Scientist: The target is a putative nucleoside 2-deoxyribosyltransferase, and the binder is a nanobody.

Target sequence: MKVYIAAGLFTIGQRITNELIYDKLKSKIPNLEIYLPQKNEAINSKENFADSVMIFRADYAELSNSDFLIAVLDDMDHGMLVELGIMFEQGKRIFALASDIRTQGRDNKQKYEAFLKDPFELQWQYFNLFAIGAIKESGGGIYTNIDDLVKAVKEYVEGTN

Starting nanobody: QVQLVESGGGLVQPGGSLRLSCAASGFISEVRSMGWYRQAPGKQRELVARFTRSRLAAYADSVKGRFTISGDNAKNTVYLQMNSLKPEDTAVYYCNAYIRARGSRPGADKYWGQGTQVTVSS

Computed backbone of the complex, before any changes:
């Protein structure tokens, strides 16, 4: 079984997060084949040229060769959202990480009161609801930490044979 | 019960053509995507082509320009037209699909056919 990790990959923090997910998956699910775009030497070679259609077709081929998706929702990366939509349309499950700490404190009454008084006092992380809907409709899930994400992926991989 | 049935395999000379078919049947709510994989003796199963309702297909590099995947959504059927066949195309070809079965949990599940042999030999 093969997973595609869809995430932003431009900042140091993004790349470190993606490597941590990769390492935890390998540790807990050693037979899982993992595609992590930032490790693809052919795409990153200075001697290669690829226009937008060539990049899209290469990524579309890698997505099509993968059985399911892990989506890192942090930063709502535009490329990740396109990959998410493609995998949903292919009928593949999407497991998502939403690690922003502003997903906590939903029972805090003062946060609700602040927002009621002023719309610019929104205290929680915003998510694009169309993306959230696609994840839920895929039969996957949304997790707030890497350990819960990896546990859900392991259950899926082992339950699928 | 969902089933995938392949047909159209056989023996063909190098440079020849074959057309594979795969039909999905059973208690199906929706077919999301269908594809073809192949496995040569002693090798891992590899994706050959995948097709979705968007009609954009994905191909392995080794078959681009020679193979064409297409589908008939009304029949839940996918086809693989294989032209300019080479000895290295010799393998068991498997149909694969992501299907939401009637009465199943949310999401689609992966299904496999039994395989059809393609042999390219002089």
């Amino acid at each position: 079984m093969k997973v595609y990790i869809a995430a932003g990959l431009f900042t140091i923090g993004q790349r470190i997060t993606n490597e941590l997910i990769y390492d935890k998956l390998k540790s807990k699910i050693p037979n899982l084949e993992i595609y992590l775009p930032q490790k693809n030497e052919a795409i990153n070679s200075k001697e290669n040229f690829a226009d937008s259609v060539m990049i899209f077709r290469a990524d579309y081929a890698e997505l099509s060769n993968s059985d399911f998706l892990i989506a890192v929702l942090d930063d709502m990366d535009h490329g990740m959202l396109v990959e998410l939509g493609i995998m949903f349309e292919q009928g593949k499950r999407i497991f998502a990480l939403a690690s922003d700490i502003r997903t906590q404190g939903r029972d805090n009454k003062q946060k609700y009161e602040a927002f009621l008084k002023d719309p610019f006092e929104l205290q929680w992380q915003y998510f694009n609801l169309f993306a959230i809907g696609a994840i839920k409709e895929s039969g996957g899930g949304i997790y707030t930490n890497i350990d819960d994400l990896v546990k859900a992926v392991k259950e899926y991989v082992e339950g699928t044979n | 019960q969902v089933q995938l049935v392949e047909s159209g395999g056989g023996l063909v000379q190098p440079g020849g053509s074959l057309r594979l078919s795969c039909a999905a049947s059973g208690f199906i709510s929706e077919v999301r995507s269908m594809g073809w994989y192949r496995q040569a003796p002693g090798k891992q199963r590899e994706l050959v082509a995948r097709f979705t309702r968007s009609r954009l297909a994905a191909y392995a590099d080794s078959v681009k320009g020679r193979f064409t995947i297409s589908g008939d959504n009304a029949k839940n059927t996918v086809y693989l037209q294989m032209n300019s066949l080479k000895p290295e195309d010799t393998a068991v070809y498997y149909c694969n699909a992501y299907i939401r079965a009637r009465g199943s949990r949310p999401g689609a599940d992966k299904y496999w056919g039994q395989g059809t042999q393609v042999t390219v030999s002089s």

Where does it sit?

Colleague: Across the target's helical residues Y60, S64, N65, F88 and Q90, and its loop residues D67, G91, K92 and R93. All three of the nanobody's CDR loops take part, along with framework residue L47. Numbering runs sequentially along each chain, without an antibody scheme. Every structure and outcome here is a computed prediction, with no binding measurements behind it.

Scientist: Each variant swaps nanobody residues in the best design so far, the reference. What does S33R/R53K/Y98F/G107A do?

Colleague: The modelled interface deteriorates, and the start remains the reference. In CDR1, S33 hydrogen-bonds to the backbone of target Q90, where arginine may be too bulky. In CDR3, phenylalanine lacks the hydroxyl that Y98 offers target D67. The variant cannot be placed reliably, so these are only guesses.

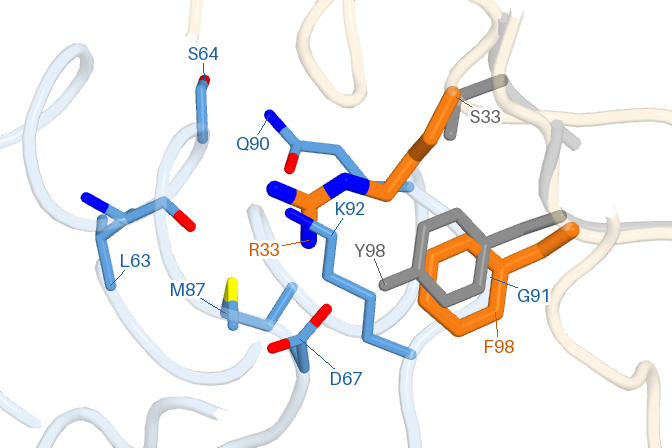
Y98F and S33R, overlaid on the reference pose near D67, Q90 and K92, with old side chains gray, new ones orange and target residues blue. Dashes in these pictures mark polar contacts in a single prediction; the text counts only contacts that most of the models share.

Scientist: And S33Q/T52L/D109F?

Colleague: Again the modelled interface deteriorates, with no dependable placement. S33 and CDR2's T52 are small residues lying against target Q90, and larger ones might crowd it. Phenylalanine also cannot keep the salt bridge from CDR3's D109 to target R93.

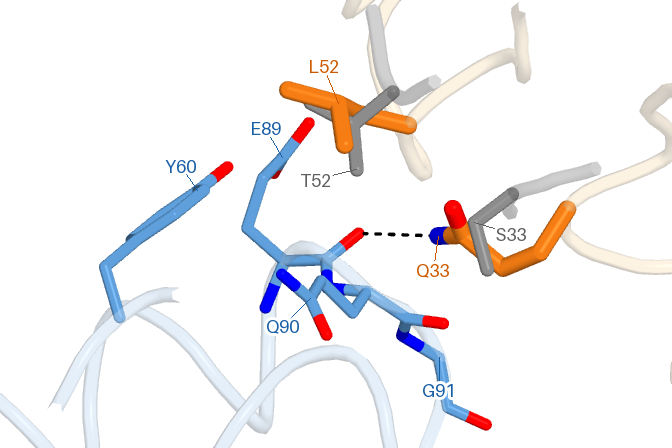
S33Q and T52L beside target Y60, E89 and Q90.

Scientist: What about A58Y alone, in CDR2?

Colleague: The modelled interface improves, making this the reference. Alanine reaches only target Y60, whereas tyrosine also covers A61 and S64. Its broad ring probably fills space along the helix that a methyl group leaves empty.

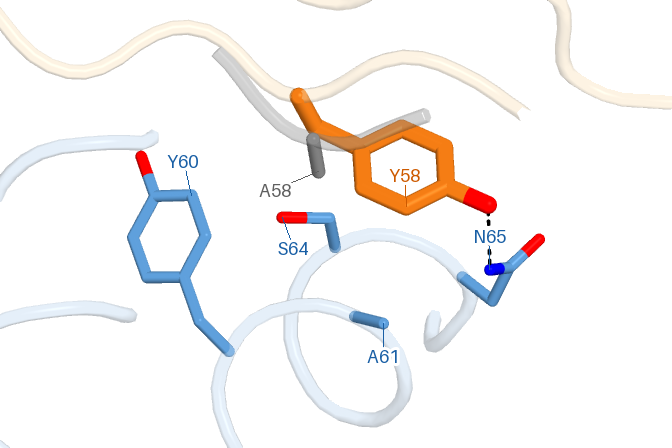
A58Y with target Y60, A61, S64 and N65.

Scientist: How does G107Y/D109Y fare, in CDR3?

Colleague: It makes the modelled interface deteriorate. Y107 gains contact with target S138 and G139, but Y109 only grazes R93, where aspartate forms a salt bridge. The nanobody's T52 also leaves target Q90, and its R100 loses a salt bridge to E137. The added contact apparently doesn't repay these losses.

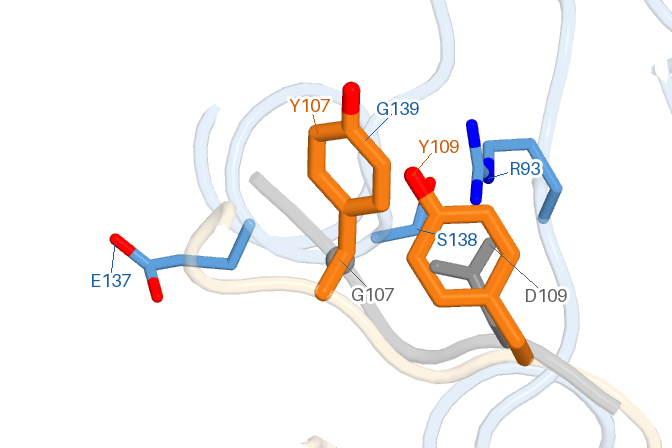
G107Y and D109Y near target R93, E137, S138 and G139.

Scientist: And Y58R/G107L?

Colleague: The modelled interface deteriorates sharply, and the nanobody's position becomes uncertain. A flexible, charged arginine may be a poor substitute for the ring against target Y60 and A61. Leucine also adds bulk at 107, where glycine skims E137 and its neighbors.

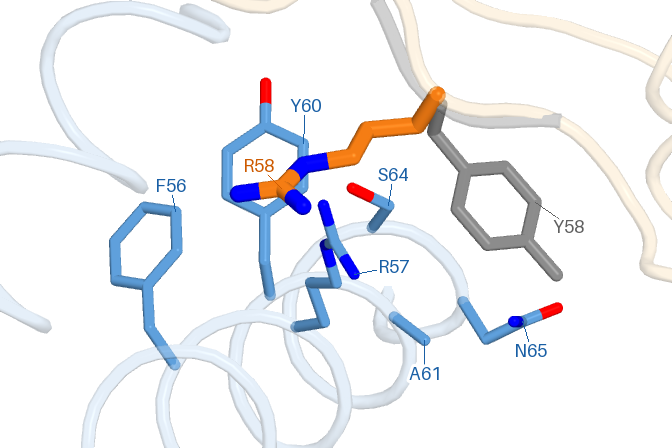
Y58R, overlaid on the reference pose near target Y60, A61 and S64.

Scientist: What happens with T52V/Y98E/P106A/K110E?

Colleague: There is a large deterioration in the modelled interface, with no trustworthy pose. In the reference, Y98 hydrogen-bonds to target D67 and CDR3's K110 forms a salt bridge with it. Glutamates in their place would plausibly repel that aspartate, though the other swaps may contribute.

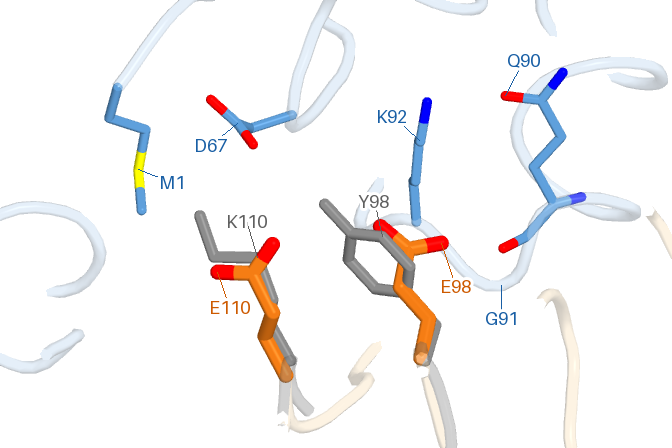
Y98E and K110E, overlaid on the reference pose near target D67 and K92.

Scientist: And A57K, in CDR2?

Colleague: This improves the modelled interface and is carried forward. Alanine hardly meets target Y60, while K57 hydrogen-bonds to it through its own backbone. That suggests a better seated loop, more than a need for positive charge. The gain comes despite the nanobody's R32 losing its packing with target F88, and R100 its salt bridge to E137.

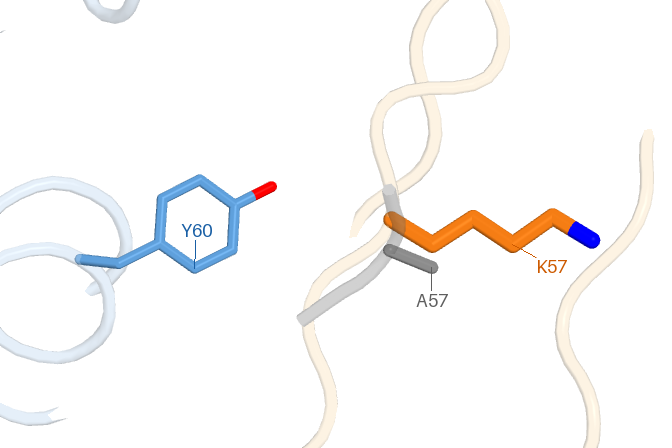
A57K next to target Y60.

Scientist: What does Y58F/Y98F/R105E/K110R give?

Colleague: A modelled interface that deteriorates. Both phenylalanines keep the tyrosines' packing, but F98 cannot hydrogen-bond to target D67. R110 retains the D67 salt bridge and reaches the backbone of target N161, while CDR3's E105 drops away from R93. The missing hydroxyls may matter, but no swap is isolated.

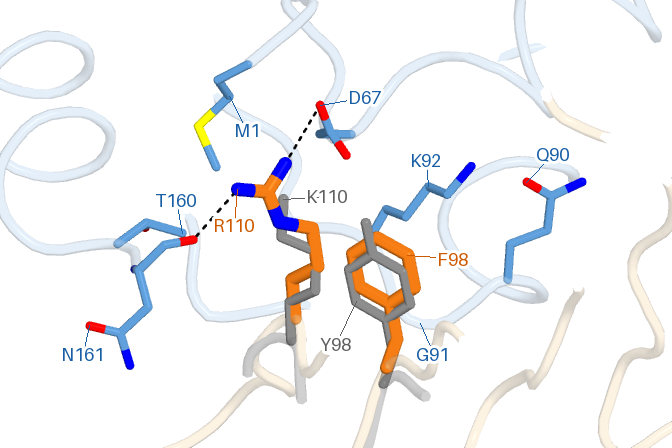
Y98F and K110R near target D67, G91, K92 and N161.

Scientist: How about S33N/T52S?

Colleague: The modelled interface deteriorates badly, and no convincing arrangement emerges. The swaps look mild, but asparagine may not reproduce S33's bond to the target's Q90 backbone, and serine lacks the methyl group of T52, which rests against E89 and Q90. This patch seems to need a precise fit.

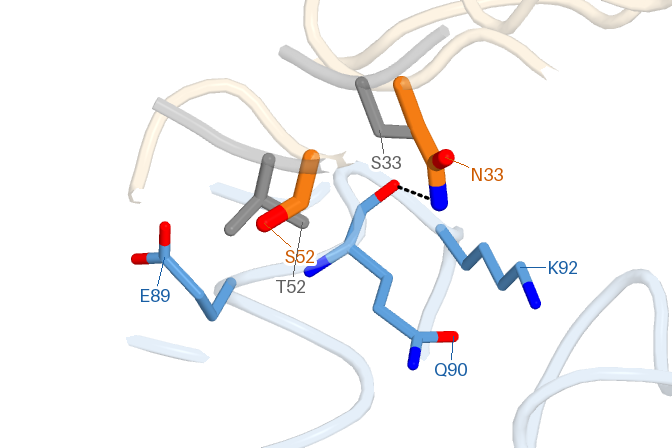
S33N and T52S beside target E89, Q90 and K92.

Scientist: And L56M/S104K/R105E/P106R?

Colleague: With these the modelled interface improves, and the reference takes them all. CDR2's M56 lies against target Y60, as leucine does. In CDR3, R106 gives up proline's backbone bond to target R93 but settles against K136 and E137, and R100 regains its E137 salt bridge. R105E removes a positive charge near R93, though K104 adds one. Better engagement around E137 may explain the gain.

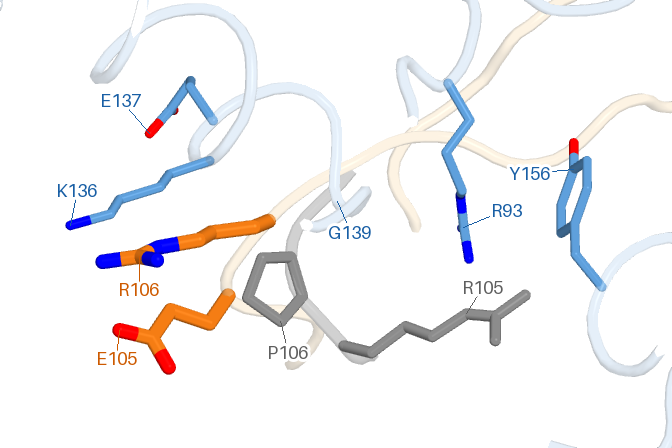
P106R and R105E near target R93, K136 and E137.

Scientist: What about S54A, in CDR2?

Colleague: The modelled interface is essentially unchanged, so the reference keeps serine. Alanine loses the side-chain hydrogen bond to target E89 but preserves the backbone one. Meanwhile the nanobody's T52 gains a hydrogen bond to E89 and M56 leans against it, perhaps compensating.

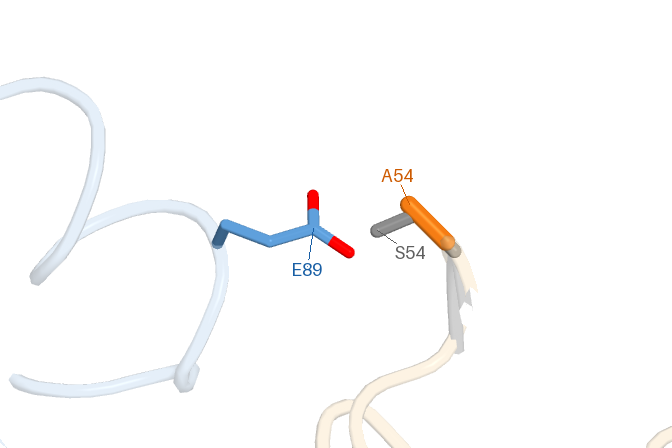
S54A beside target E89.

Scientist: And A101P/A108N, in CDR3?

Colleague: The modelled interface improves, and both swaps stay. A108 only brushes the target, whereas N108 nestles against G91 and hydrogen-bonds to its backbone, a natural partner for an amide. Position 101 has no lasting contact either way, although proline might stiffen the loop. The salt bridge from D109 to target R93 disappears, so it looks dispensable.

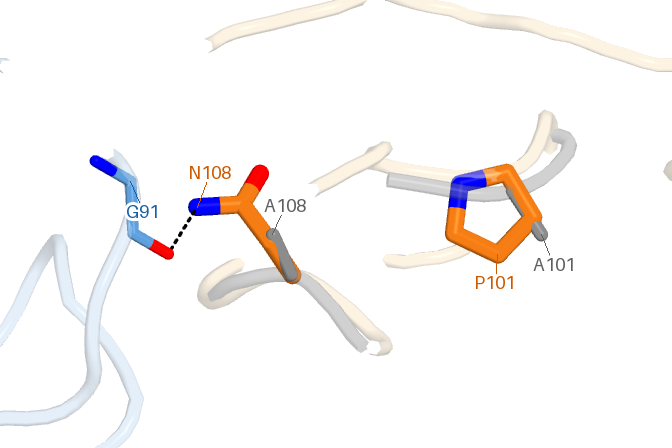
A108N and A101P, with target G91.

Scientist: What comes of R50Q/R55G/R102E?

Colleague: An improvement in the modelled interface, giving a new reference. CDR2's Q50 keeps the contact with target Q90 without holding a positive charge near K92, which plausibly relieves repulsion. Positions 55 and 102 make no persistent contact before or after, but could act through loop shape or overall charge.

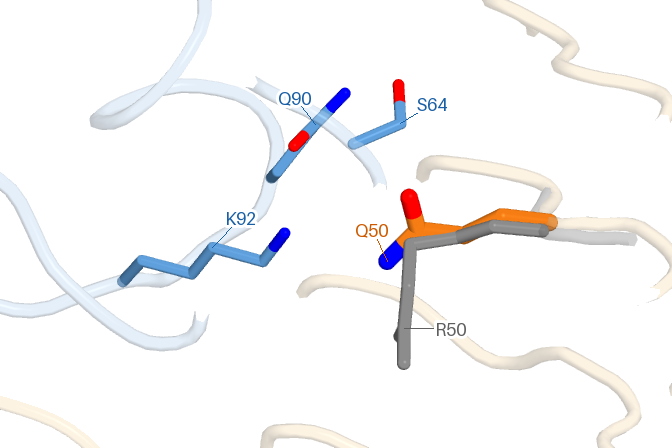
R50Q with target S64, Q90 and K92.

Scientist: And Q50R/Y58A?

Colleague: The modelled interface deteriorates steeply. These reversions return a positive charge beside target K92 and strip away Y58's contacts with A61 and S64, plus the hydrogen bond it now makes to N65. T52 also loses hold of target E89, and S54 its backbone bond there. R32 gains packing with E89 and Y98 recovers its lapsed bond to D67, apparently too little to compensate.

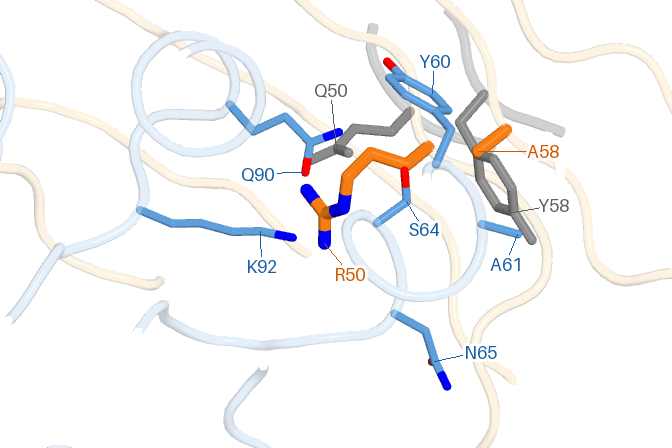
Y58A and Q50R near target Y60, S64, N65 and K92.

Scientist: How does S33D/S54D turn out?

Colleague: It brings a severe deterioration of the modelled interface, without a credible pose. The serines bond to the target's Q90 backbone and to E89. Aspartates normally cannot donate side-chain hydrogen bonds, and would probably repel E89.

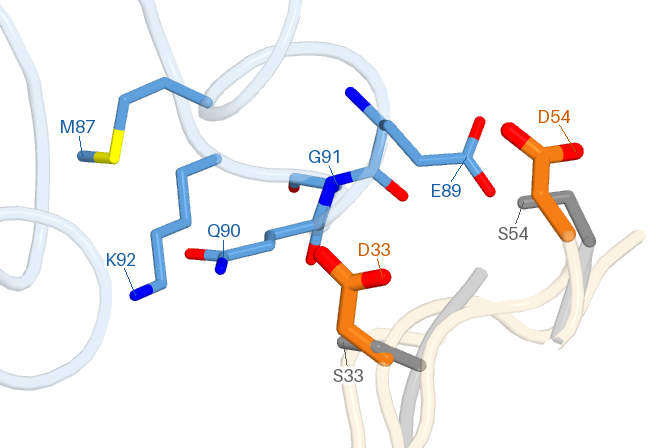
S54D and S33D, overlaid on the reference pose near target E89 and Q90.

Scientist: And Y58L/Y98D?

Colleague: The modelled interface deteriorates greatly, leaving the placement unresolved. Leucine lacks Y58's flat ring and the hydroxyl that reaches target N65. Aspartate removes Y98's cover over G91 and K92 and brings negative charge toward D67. Either could be responsible.

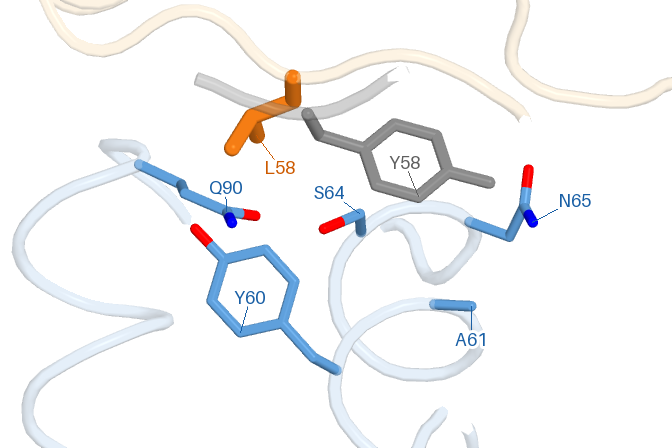
Y58L with target Y60, A61, S64 and N65.

Scientist: What about T52Y/Y98S/K110D?

Colleague: Here the modelled interface deteriorates heavily, and the pose is too uncertain to read. Tyrosine may not fit where T52 meets target E89 and Q90. Serine would leave G91 and K92 uncovered, and D110 would replace the D67 salt bridge with like charges.

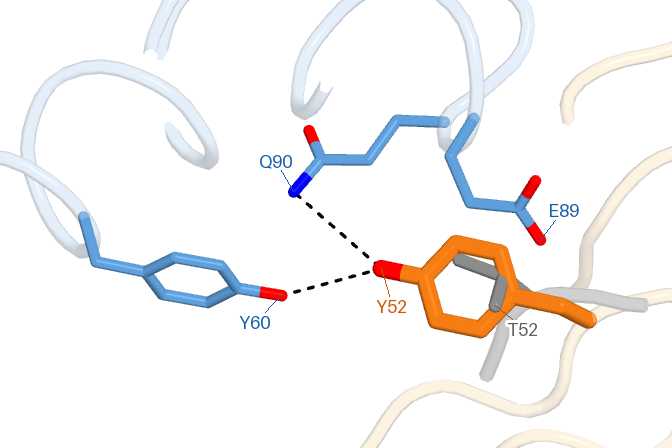
T52Y beside target Y60, E89 and Q90.

Scientist: And S54N/G107Y?

Colleague: The modelled interface deteriorates by a wide margin, again without a reliable pose. The reference's G107 now forms a backbone-to-backbone hydrogen bond with target E137, and tyrosine may disrupt that close approach. Asparagine could also disturb the bonds from position 54 to target E89.

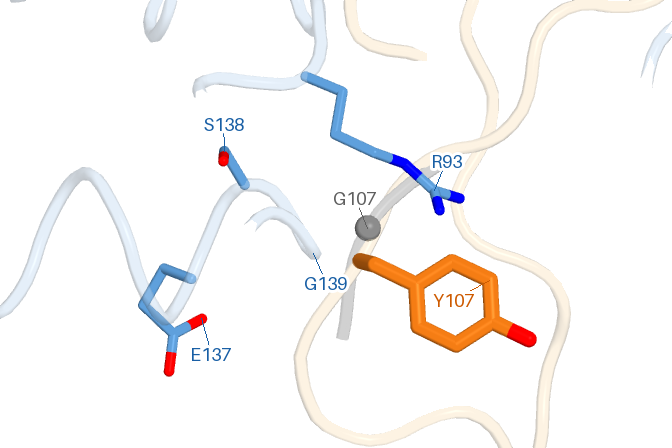
G107Y near target R93, E137, S138 and G139.

Scientist: Which design comes out best overall?

Colleague: The one carrying R50Q/R55G/L56M/A57K/A58Y/A101P/R102E/S104K/R105E/P106R/A108N. Its modelled interface is far better than the start's and is confidently predicted.

Final nanobody: QVQLVESGGGLVQPGGSLRLSCAASGFISEVRSMGWYRQAPGKQRELVAQFTRSGMKYYADSVKGRFTISGDNAKNTVYLQMNSLKPEDTAVYYCNAYIRPEGKERGNDKYWGQGTQVTVSS

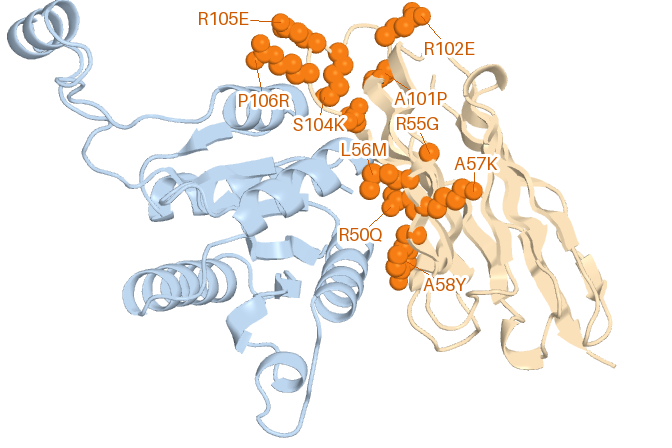
The whole final complex, with the target pale blue, the nanobody pale orange and side chains that differ from the start as orange spheres.

Scientist: So what does this target want from a binder?

Colleague: Along the target helix from Y60 to N65, the predictions favor tyrosine at nanobody position 58 and a backbone hydrogen bond from K57, the gains shown by single swaps. Around target E89 and Q90, they favor small polar S33 and T52, neutral Q50 and serine or alanine at 54, with R32 forming a salt bridge to E89. In CDR3, they favor Y98 and N108 against target G91, a positive residue at 110 for D67, and R100, R106 and a compact G107 around E137.

The predictions disfavor acidic residues facing target D67 or E89, arginine at 50 near K92, extra bulk at 33, 52 or 107, and loss of the rings at 58 and 98. Those warnings rest mostly on combined swaps, so each is less certain than the gains at 57 and 58.